Student: An arginine stands out on this target, in a loop near a short helix bearing leucines and an isoleucine. The protein is a protein-tyrosine-phosphatase from Stentor coeruleus, and the design is an 89-residue minibinder.

Target: MANRFFENFSQVEKNLYIGDLLTSIDYNTLLKYNINFILVCGEELSCRYPQDFTYKHLPIKDTPSTPIDQYFDDAFKFISIGLKRGSVLVHCAQARSRSVSIILSYLMKSRQIKYSKALEILKKHHPQAEPNSGFHKQLLQYEREVVKSSSCMNSIF

Starting binder: QKQSLEAIKGDFDLVAKLLREKLEEEPDSEAARSVKSRLLKLLIELDENKEEEGISDEELEQIYDIVGKDAPDVAEEARAEVAAEKAAQ

Computed backbone of the complex, before any changes:
Amino acid sequence: MANRFFENFSQVEKNLYIGDLLTSIDYNTLLKYNINFILVCGEELSCRYPQDFTYKHLPIKDTPSTPIDQYFDDAFKFISIGLKRGSVLVHCAQARSRSVSIILSYLMKSRQIKYSKALEILKKHHPQAEPNSGFHKQLLQYEREVVKSSSCMNSIF
Amino acid sequence: QKQSLEAIKGDFDLVAKLLREKLEEEPDSEAARSVKSRLLKLLIELDENKEEEGISDEELEQIYDIVGKDAPDVAEEARAEVAAEKAAQ
């Protein structure tokens, strides 16, 4: 069973959360879960409470042609810093594709695991995770760039 | 940066539209009920805390109009719940 608090609000790992627009504008929920750092993954989305939380805004469109991979390293840096100092919320509008893809890129690099394993881990907590087709392809390319793997592993699959 | 009234209106407009879409697809789905319940909670909290949010009565009515356009039951229920809460005080 995923550790879900609302339809699209889940804990991915200690101090790391994924959420939707409703989560991001719910001030009392943000305080209840001690959210300190908020990564906003959507061009249509805003930083609702800038005096209370530390924000980074990634203006990502949810389309297969969007080069989401240009944001992966900035996201990694923000999430990594945030987790050292408190709790991090990564969100988009529906917590299905954009924020999911950013979380997956983080898990792949931080844990040195393949995309398929990162997605498996995330779906245990957040079963609606479903990157769009373009994001899927970009995450596979990112895996080749940041996950140290043997050529043997690539030959098996 | 201070959140503007237009950003607040945009947030509620987006959620109300998402609720309408879910209701059109599956009127009695668990997902639609969840979004409705969460939107209702947030609208009630905004109404009850409008002074802390720096929102005038006129601006609040604009937000109710935006929600009511795509989610009229939520707007009606929020008004009823806020009114009931005031009467119980």

How do they meet?

Tutor: That arginine, target Arg48, pairs with binder Asp11. Two binder helices cover the target's Leu21, Leu22 and Ile25, while binder Arg38 and Lys41 pair with target Asp20 and Asp26. Every structure and effect here comes from computation, not experiment. Each step modifies the incumbent, the best design so far.

Student: How would binding shift with L18S?

Tutor: It would probably not shift. Binder Leu18, in the first helix, rests against target Gln94, and serine hydrogen-bonds to it instead. The trade seems even, so leucine stays.

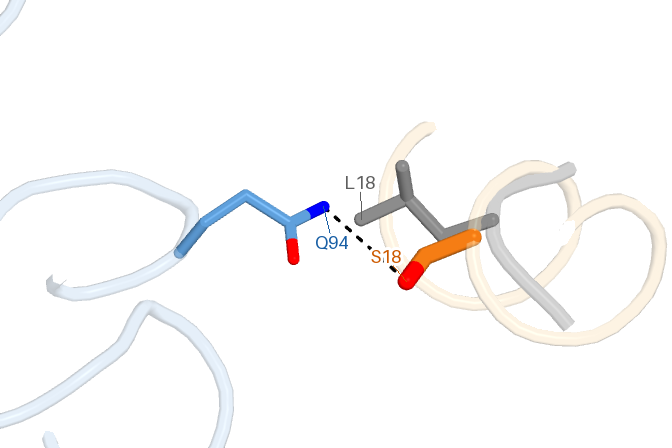
L18S beside target Gln94, with the old side chain gray, the new one orange and target residues blue. Each close-up shows one of several predicted models, with close polar atoms joined by dashes; the text goes by what most predictions agree on, which may be fewer bonds.

Student: Would L14F with L39E bind better or worse than the incumbent?

Tutor: Far worse, by prediction. Binder Leu14 lies against target Leu21 and Glu44, and binder Leu39 grazes target Leu22. The variant cannot be placed reliably. Crowding by the ring or charge near a hydrophobic patch could be responsible.

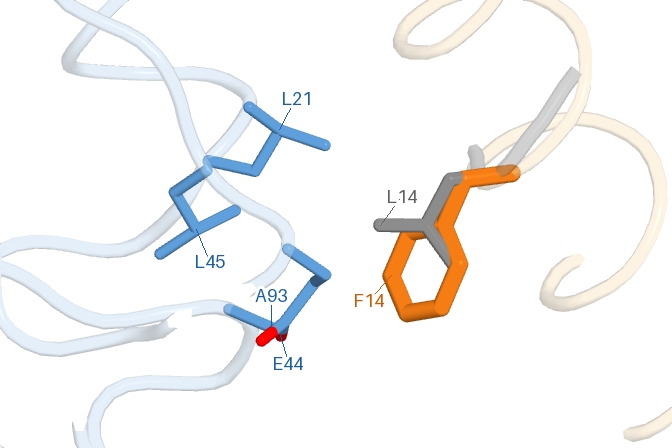
L14F overlaid on the earlier pose, with target Leu21, Glu44, Leu45 and Ala93.

Student: How would you classify L42H?

Tutor: As affinity-reducing, in the model. Binder Leu42, in the second helix, contacts target Ile25 and Asp26. Histidine keeps both and adds target Leu22, but its polar ring probably suits this largely greasy surface less well.

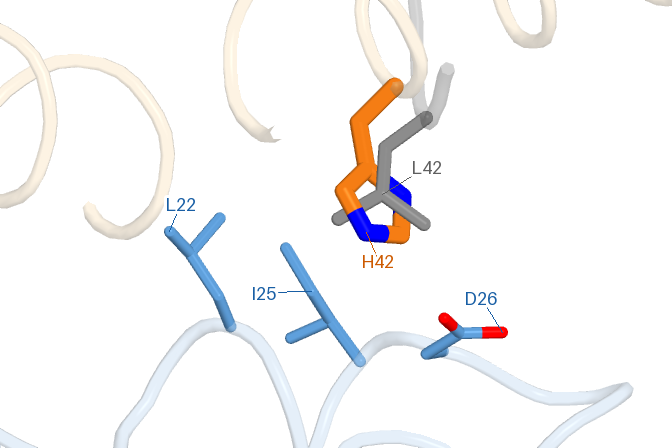
L42H with target Leu22, Ile25 and Asp26.

Student: What do K41H and E53K together do to the bound state?

Tutor: They are predicted to destabilise it greatly, leaving no dependable pose. Histidine probably forfeits binder Lys41's salt bridge to target Asp26, while lysine at 53 puts positive charge near target Arg48. Their effects cannot be separated.

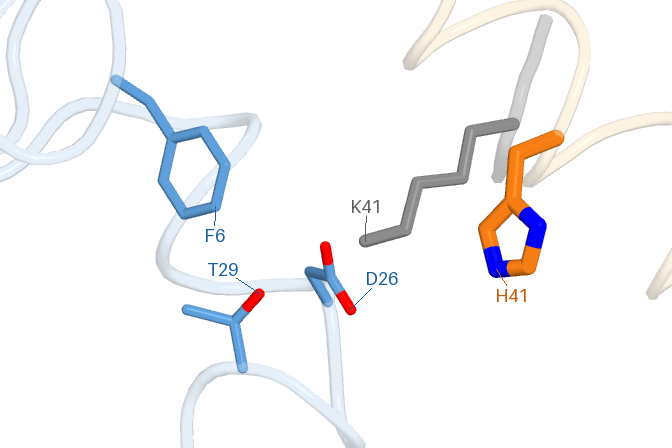
K41H with target Phe6, Asp26 and Thr29.

Student: What would you expect from R38K?

Tutor: Expect much weaker binding. Binder Arg38 bridges to target Asp20, hydrogen-bonds to Thr23 and leans on Leu22. Lysine keeps the leucine contact but pairs with target Asp26 instead. Charge alone apparently cannot replace arginine's branched head, which can engage several partners at once.

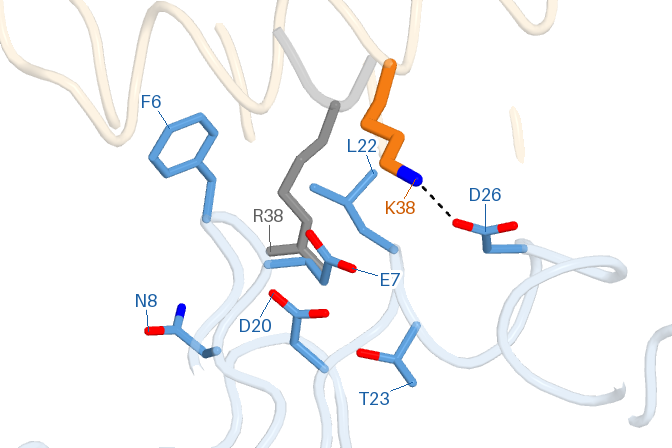
R38K with target residues including Asp20, Leu22, Thr23 and Asp26.

Student: Does Q3W with D11W improve or worsen binding?

Tutor: It worsens predicted binding sharply, and no trustworthy complex emerges. Binder Gln3 hydrogen-bonds to target Arg48, and binder Asp11 forms a salt bridge with it. Two bulky rings probably disrupt that arrangement, though neither can be blamed alone.

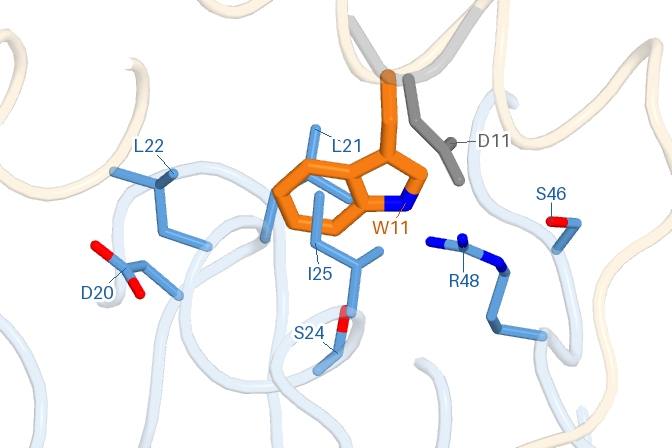
D11W overlaid on the earlier pose, with target residues including Leu21, Ile25 and Arg48.

Student: How would binding shift with E53R?

Tutor: It would likely weaken greatly. Binder Glu53 only brushes target Arg48, and arginine only brushes target Tyr49, so contacts explain little. Reversing the charge may turn a longer-range attraction to Arg48 into repulsion.

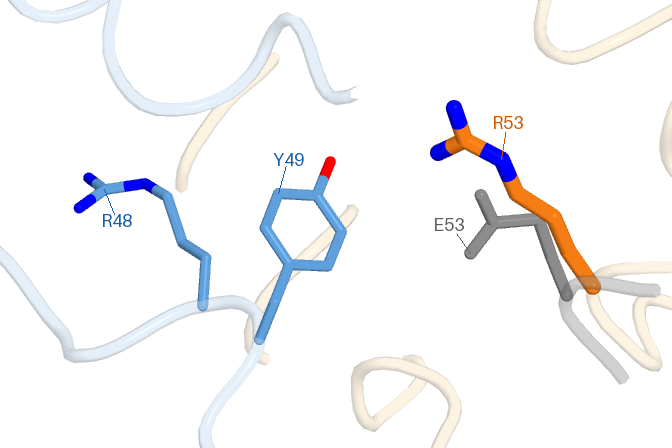
E53R with target Arg48 and Tyr49.

Student: Would Q1W with K22R bind better or worse?

Tutor: Neither; it is predicted to be about the same. Binder Trp1 reaches target Gln51, where glutamine has no steady partner. Binder Arg22 turns lysine's faint touch on target Gln94 into a hydrogen bond, but approaches target Arg96, perhaps cancelling any gain. The starting design remains the incumbent.

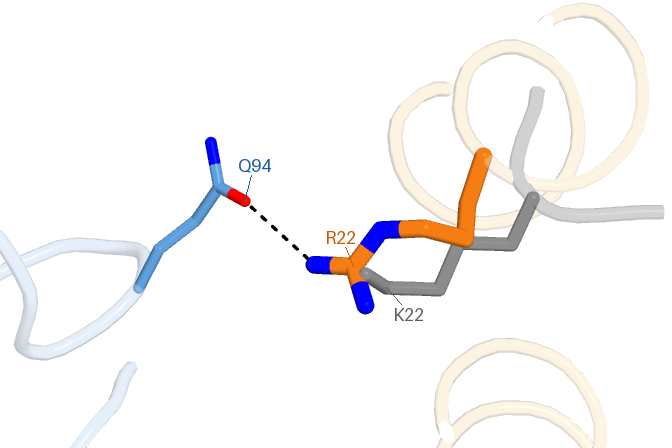
K22R with target Gln94.

Student: How would you classify A31F?

Tutor: As likely affinity-reducing. Binder Ala31, in the second helix, scarcely reaches target Glu7, whereas phenylalanine presses against it. Covering a carboxylate with a nonpolar ring may cost it favorable contact with water.

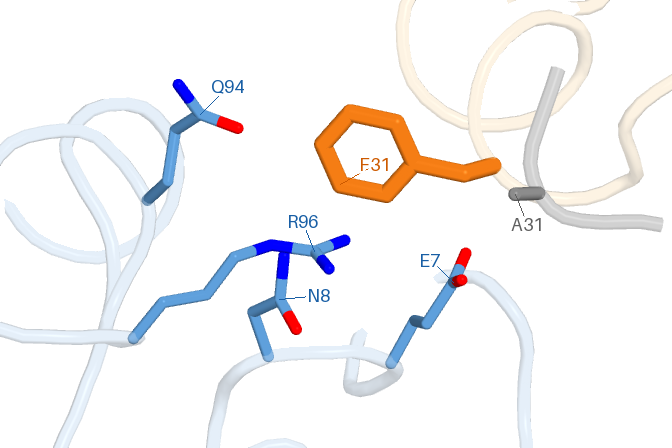
A31F with target Glu7, Asn8, Gln94 and Arg96.

Student: How do Q3V and L14I affect the bound state?

Tutor: The modelled bound state is stabilised, and both substitutions enter the incumbent. Binder Val3 loses the hydrogen bond to target Arg48 but still lies against it. Binder Ile14 keeps leucine's partners, target Leu21 and Glu44. The new shapes may fit more snugly, but the contacts do not show which helps.

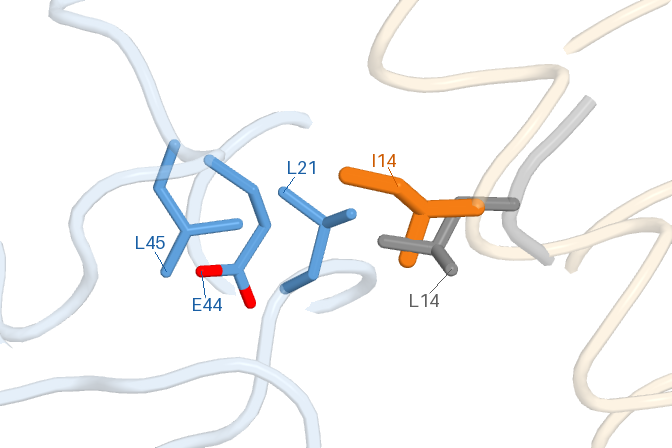
L14I with target Leu21, Glu44 and Leu45.

Student: What would you expect from L18W?

Tutor: Expect stronger binding, probably. Where leucine meets only target Gln94, tryptophan spreads across target Asp20, Leu22 and Gln94, hydrogen-bonding to the glutamine. Serine also bonds to Gln94 without benefit, so the broader packing is the likelier cause. Trp18 is carried forward.

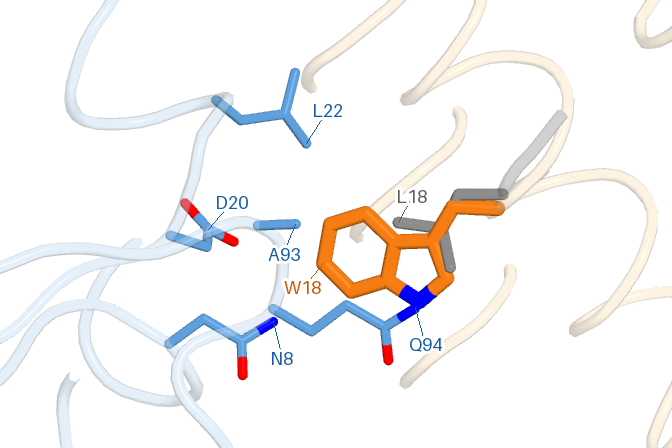
L18W with target residues including Asp20, Leu22 and Gln94.

Student: Does A7V with D11M improve or worsen binding?

Tutor: It is predicted to worsen it severely, with no reliable placement. Binder Asp11 touches target Leu21 and Ile25 and pairs with Arg48, a salt bridge methionine cannot make. Binder Ala7 skims target Ser46, where valine might crowd. Losing Asp11 is again suspect, but is not isolated.

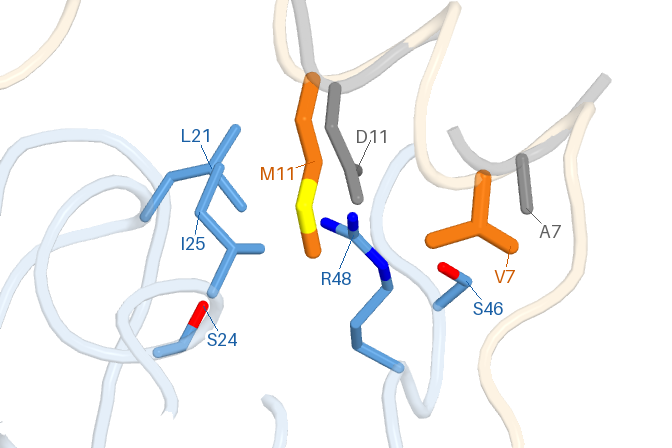
D11M and A7V overlaid on the earlier pose, with target residues including Ile25, Ser46 and Arg48.

Student: How would binding shift with L39F?

Tutor: It would probably strengthen, and Phe39 joins the incumbent. Either side chain only grazes target Leu22, but contacts appear elsewhere: binder Gln1 with target Gln51, binder Val3 with target Tyr49, and binder Phe12 with target Ile25. The ring may act indirectly, adjusting how the binder's helices sit.

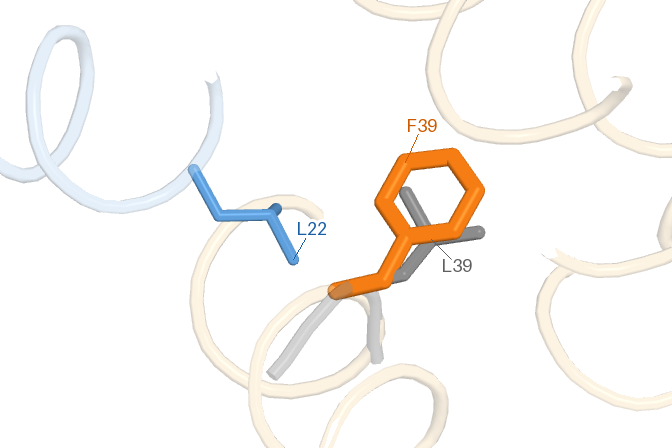
L39F with target Leu22.

Student: Would R38G bind better or worse than this incumbent?

Tutor: Worse, by prediction. Besides its earlier partners, binder Arg38 now contacts target Phe6 and hydrogen-bonds to the backbone of target Glu7. Glycine gives up this network, hardly reaching Phe6 and Leu22. The contacts leave unclear why this setback is milder than lysine's, though the incumbents differ.

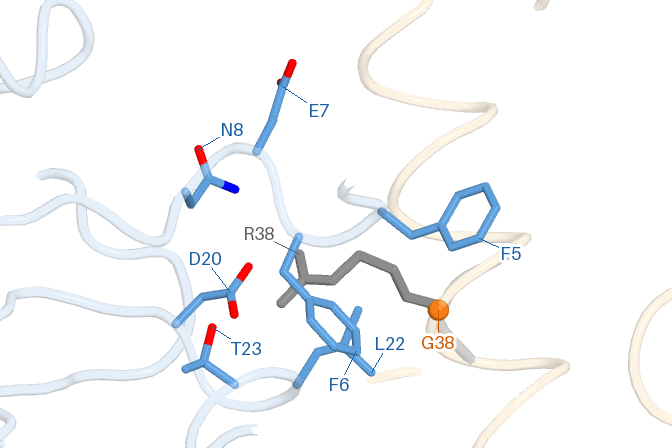
R38G with target residues including Phe6, Glu7, Asp20, Leu22 and Thr23.

Student: How would you classify L42G?

Tutor: As strongly affinity-reducing in the model, with no convincing bound arrangement. Glycine removes the side chain covering target Ile25 and Asp26 and may loosen the binder's helix. Taken with histidine, this suggests the position needs nonpolar bulk.

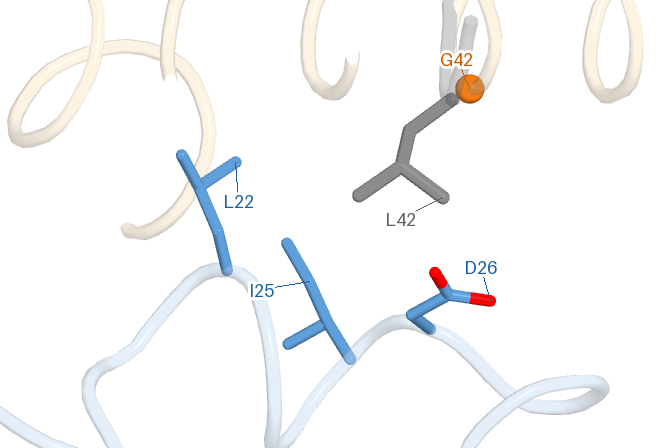
L42G overlaid on the earlier pose, with target Leu22, Ile25 and Asp26.

Student: What is the impact of F39K on the bound state?

Tutor: It is predicted to be heavily destabilised, and the pose becomes uncertain. Binder Phe39 has little direct contact with target Leu22, so lysine may instead upset the binder's own hydrophobic packing. That would also fit the earlier variant carrying glutamate here.

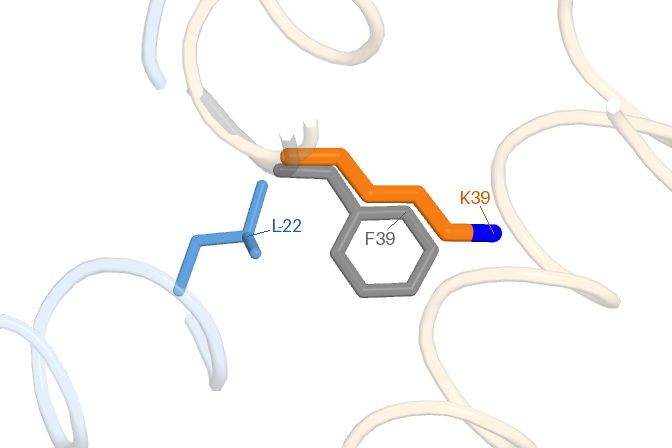
F39K with target Leu22.

Student: What would you expect from R38I with F39T?

Tutor: Expect far weaker binding. Binder Ile38 meets target Phe5, Phe6 and Leu22 but lacks arginine's salt bridge and hydrogen bonds. Binder Thr39 still only skims Leu22, and binder Phe12 leaves target Ile25. New contacts from binder Ser34 and Val35 apparently cannot compensate, and either substitution may contribute.

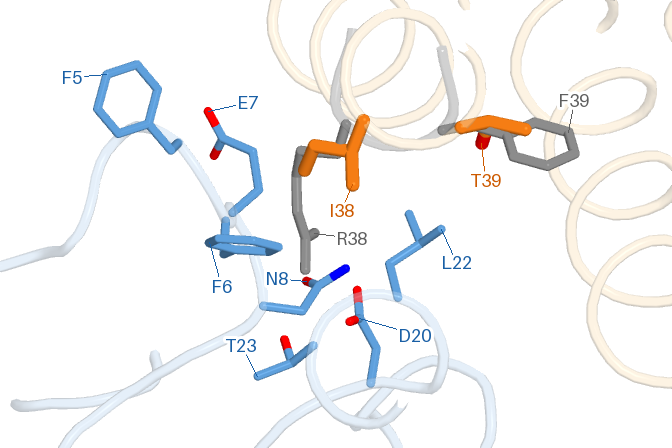
R38I and F39T with target residues including Phe5, Phe6, Asp20, Leu22 and Thr23.

Student: Which design is best overall?

Tutor: The one carrying Q3V, L14I, L18W and L39F. It is predicted to bind far better than the start, with a confidently modelled interface.

Final binder: QKVSLEAIKGDFDIVAKWLREKLEEEPDSEAARSVKSRFLKLLIELDENKEEEGISDEELEQIYDIVGKDAPDVAEEARAEVAAEKAAQ

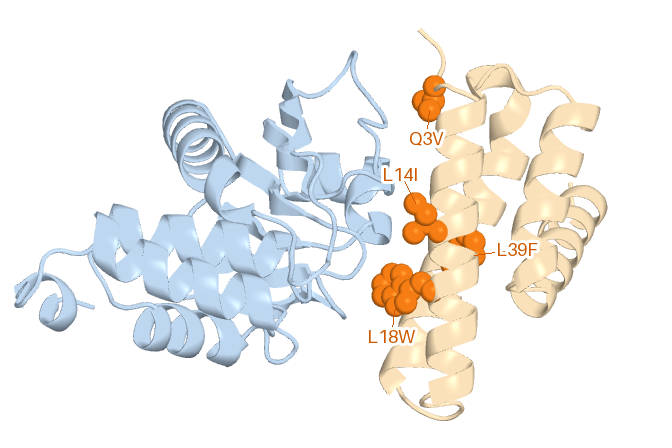
The final complex, with the target pale blue, the binder pale orange and side chains that differ from the start as orange spheres.

Student: What does this target want from a binder?

Tutor: The predictions favor a hydrophobic centre edged with matched charges. Binder Ile14, Val15, Phe12 and Leu42 cover the target's Leu21, Leu22 and Ile25. Tryptophan at binder position 18 extends that cover to target Gln94, and phenylalanine at 39 seems to support it indirectly.

Around this centre, they favor arginine specifically at binder position 38, facing target Asp20 and Thr23. Target Arg48 appears best served by binder Val3 alongside it and acids at 11 and 53, and target Asp26 by binder Lys41, although the evidence for 3, 11, 14 and 41 comes only from paired substitutions.

They disfavor charge at binder position 39, a polar or missing side chain at 42, positive charge at 53, and a nonpolar ring at 31 against target Glu7.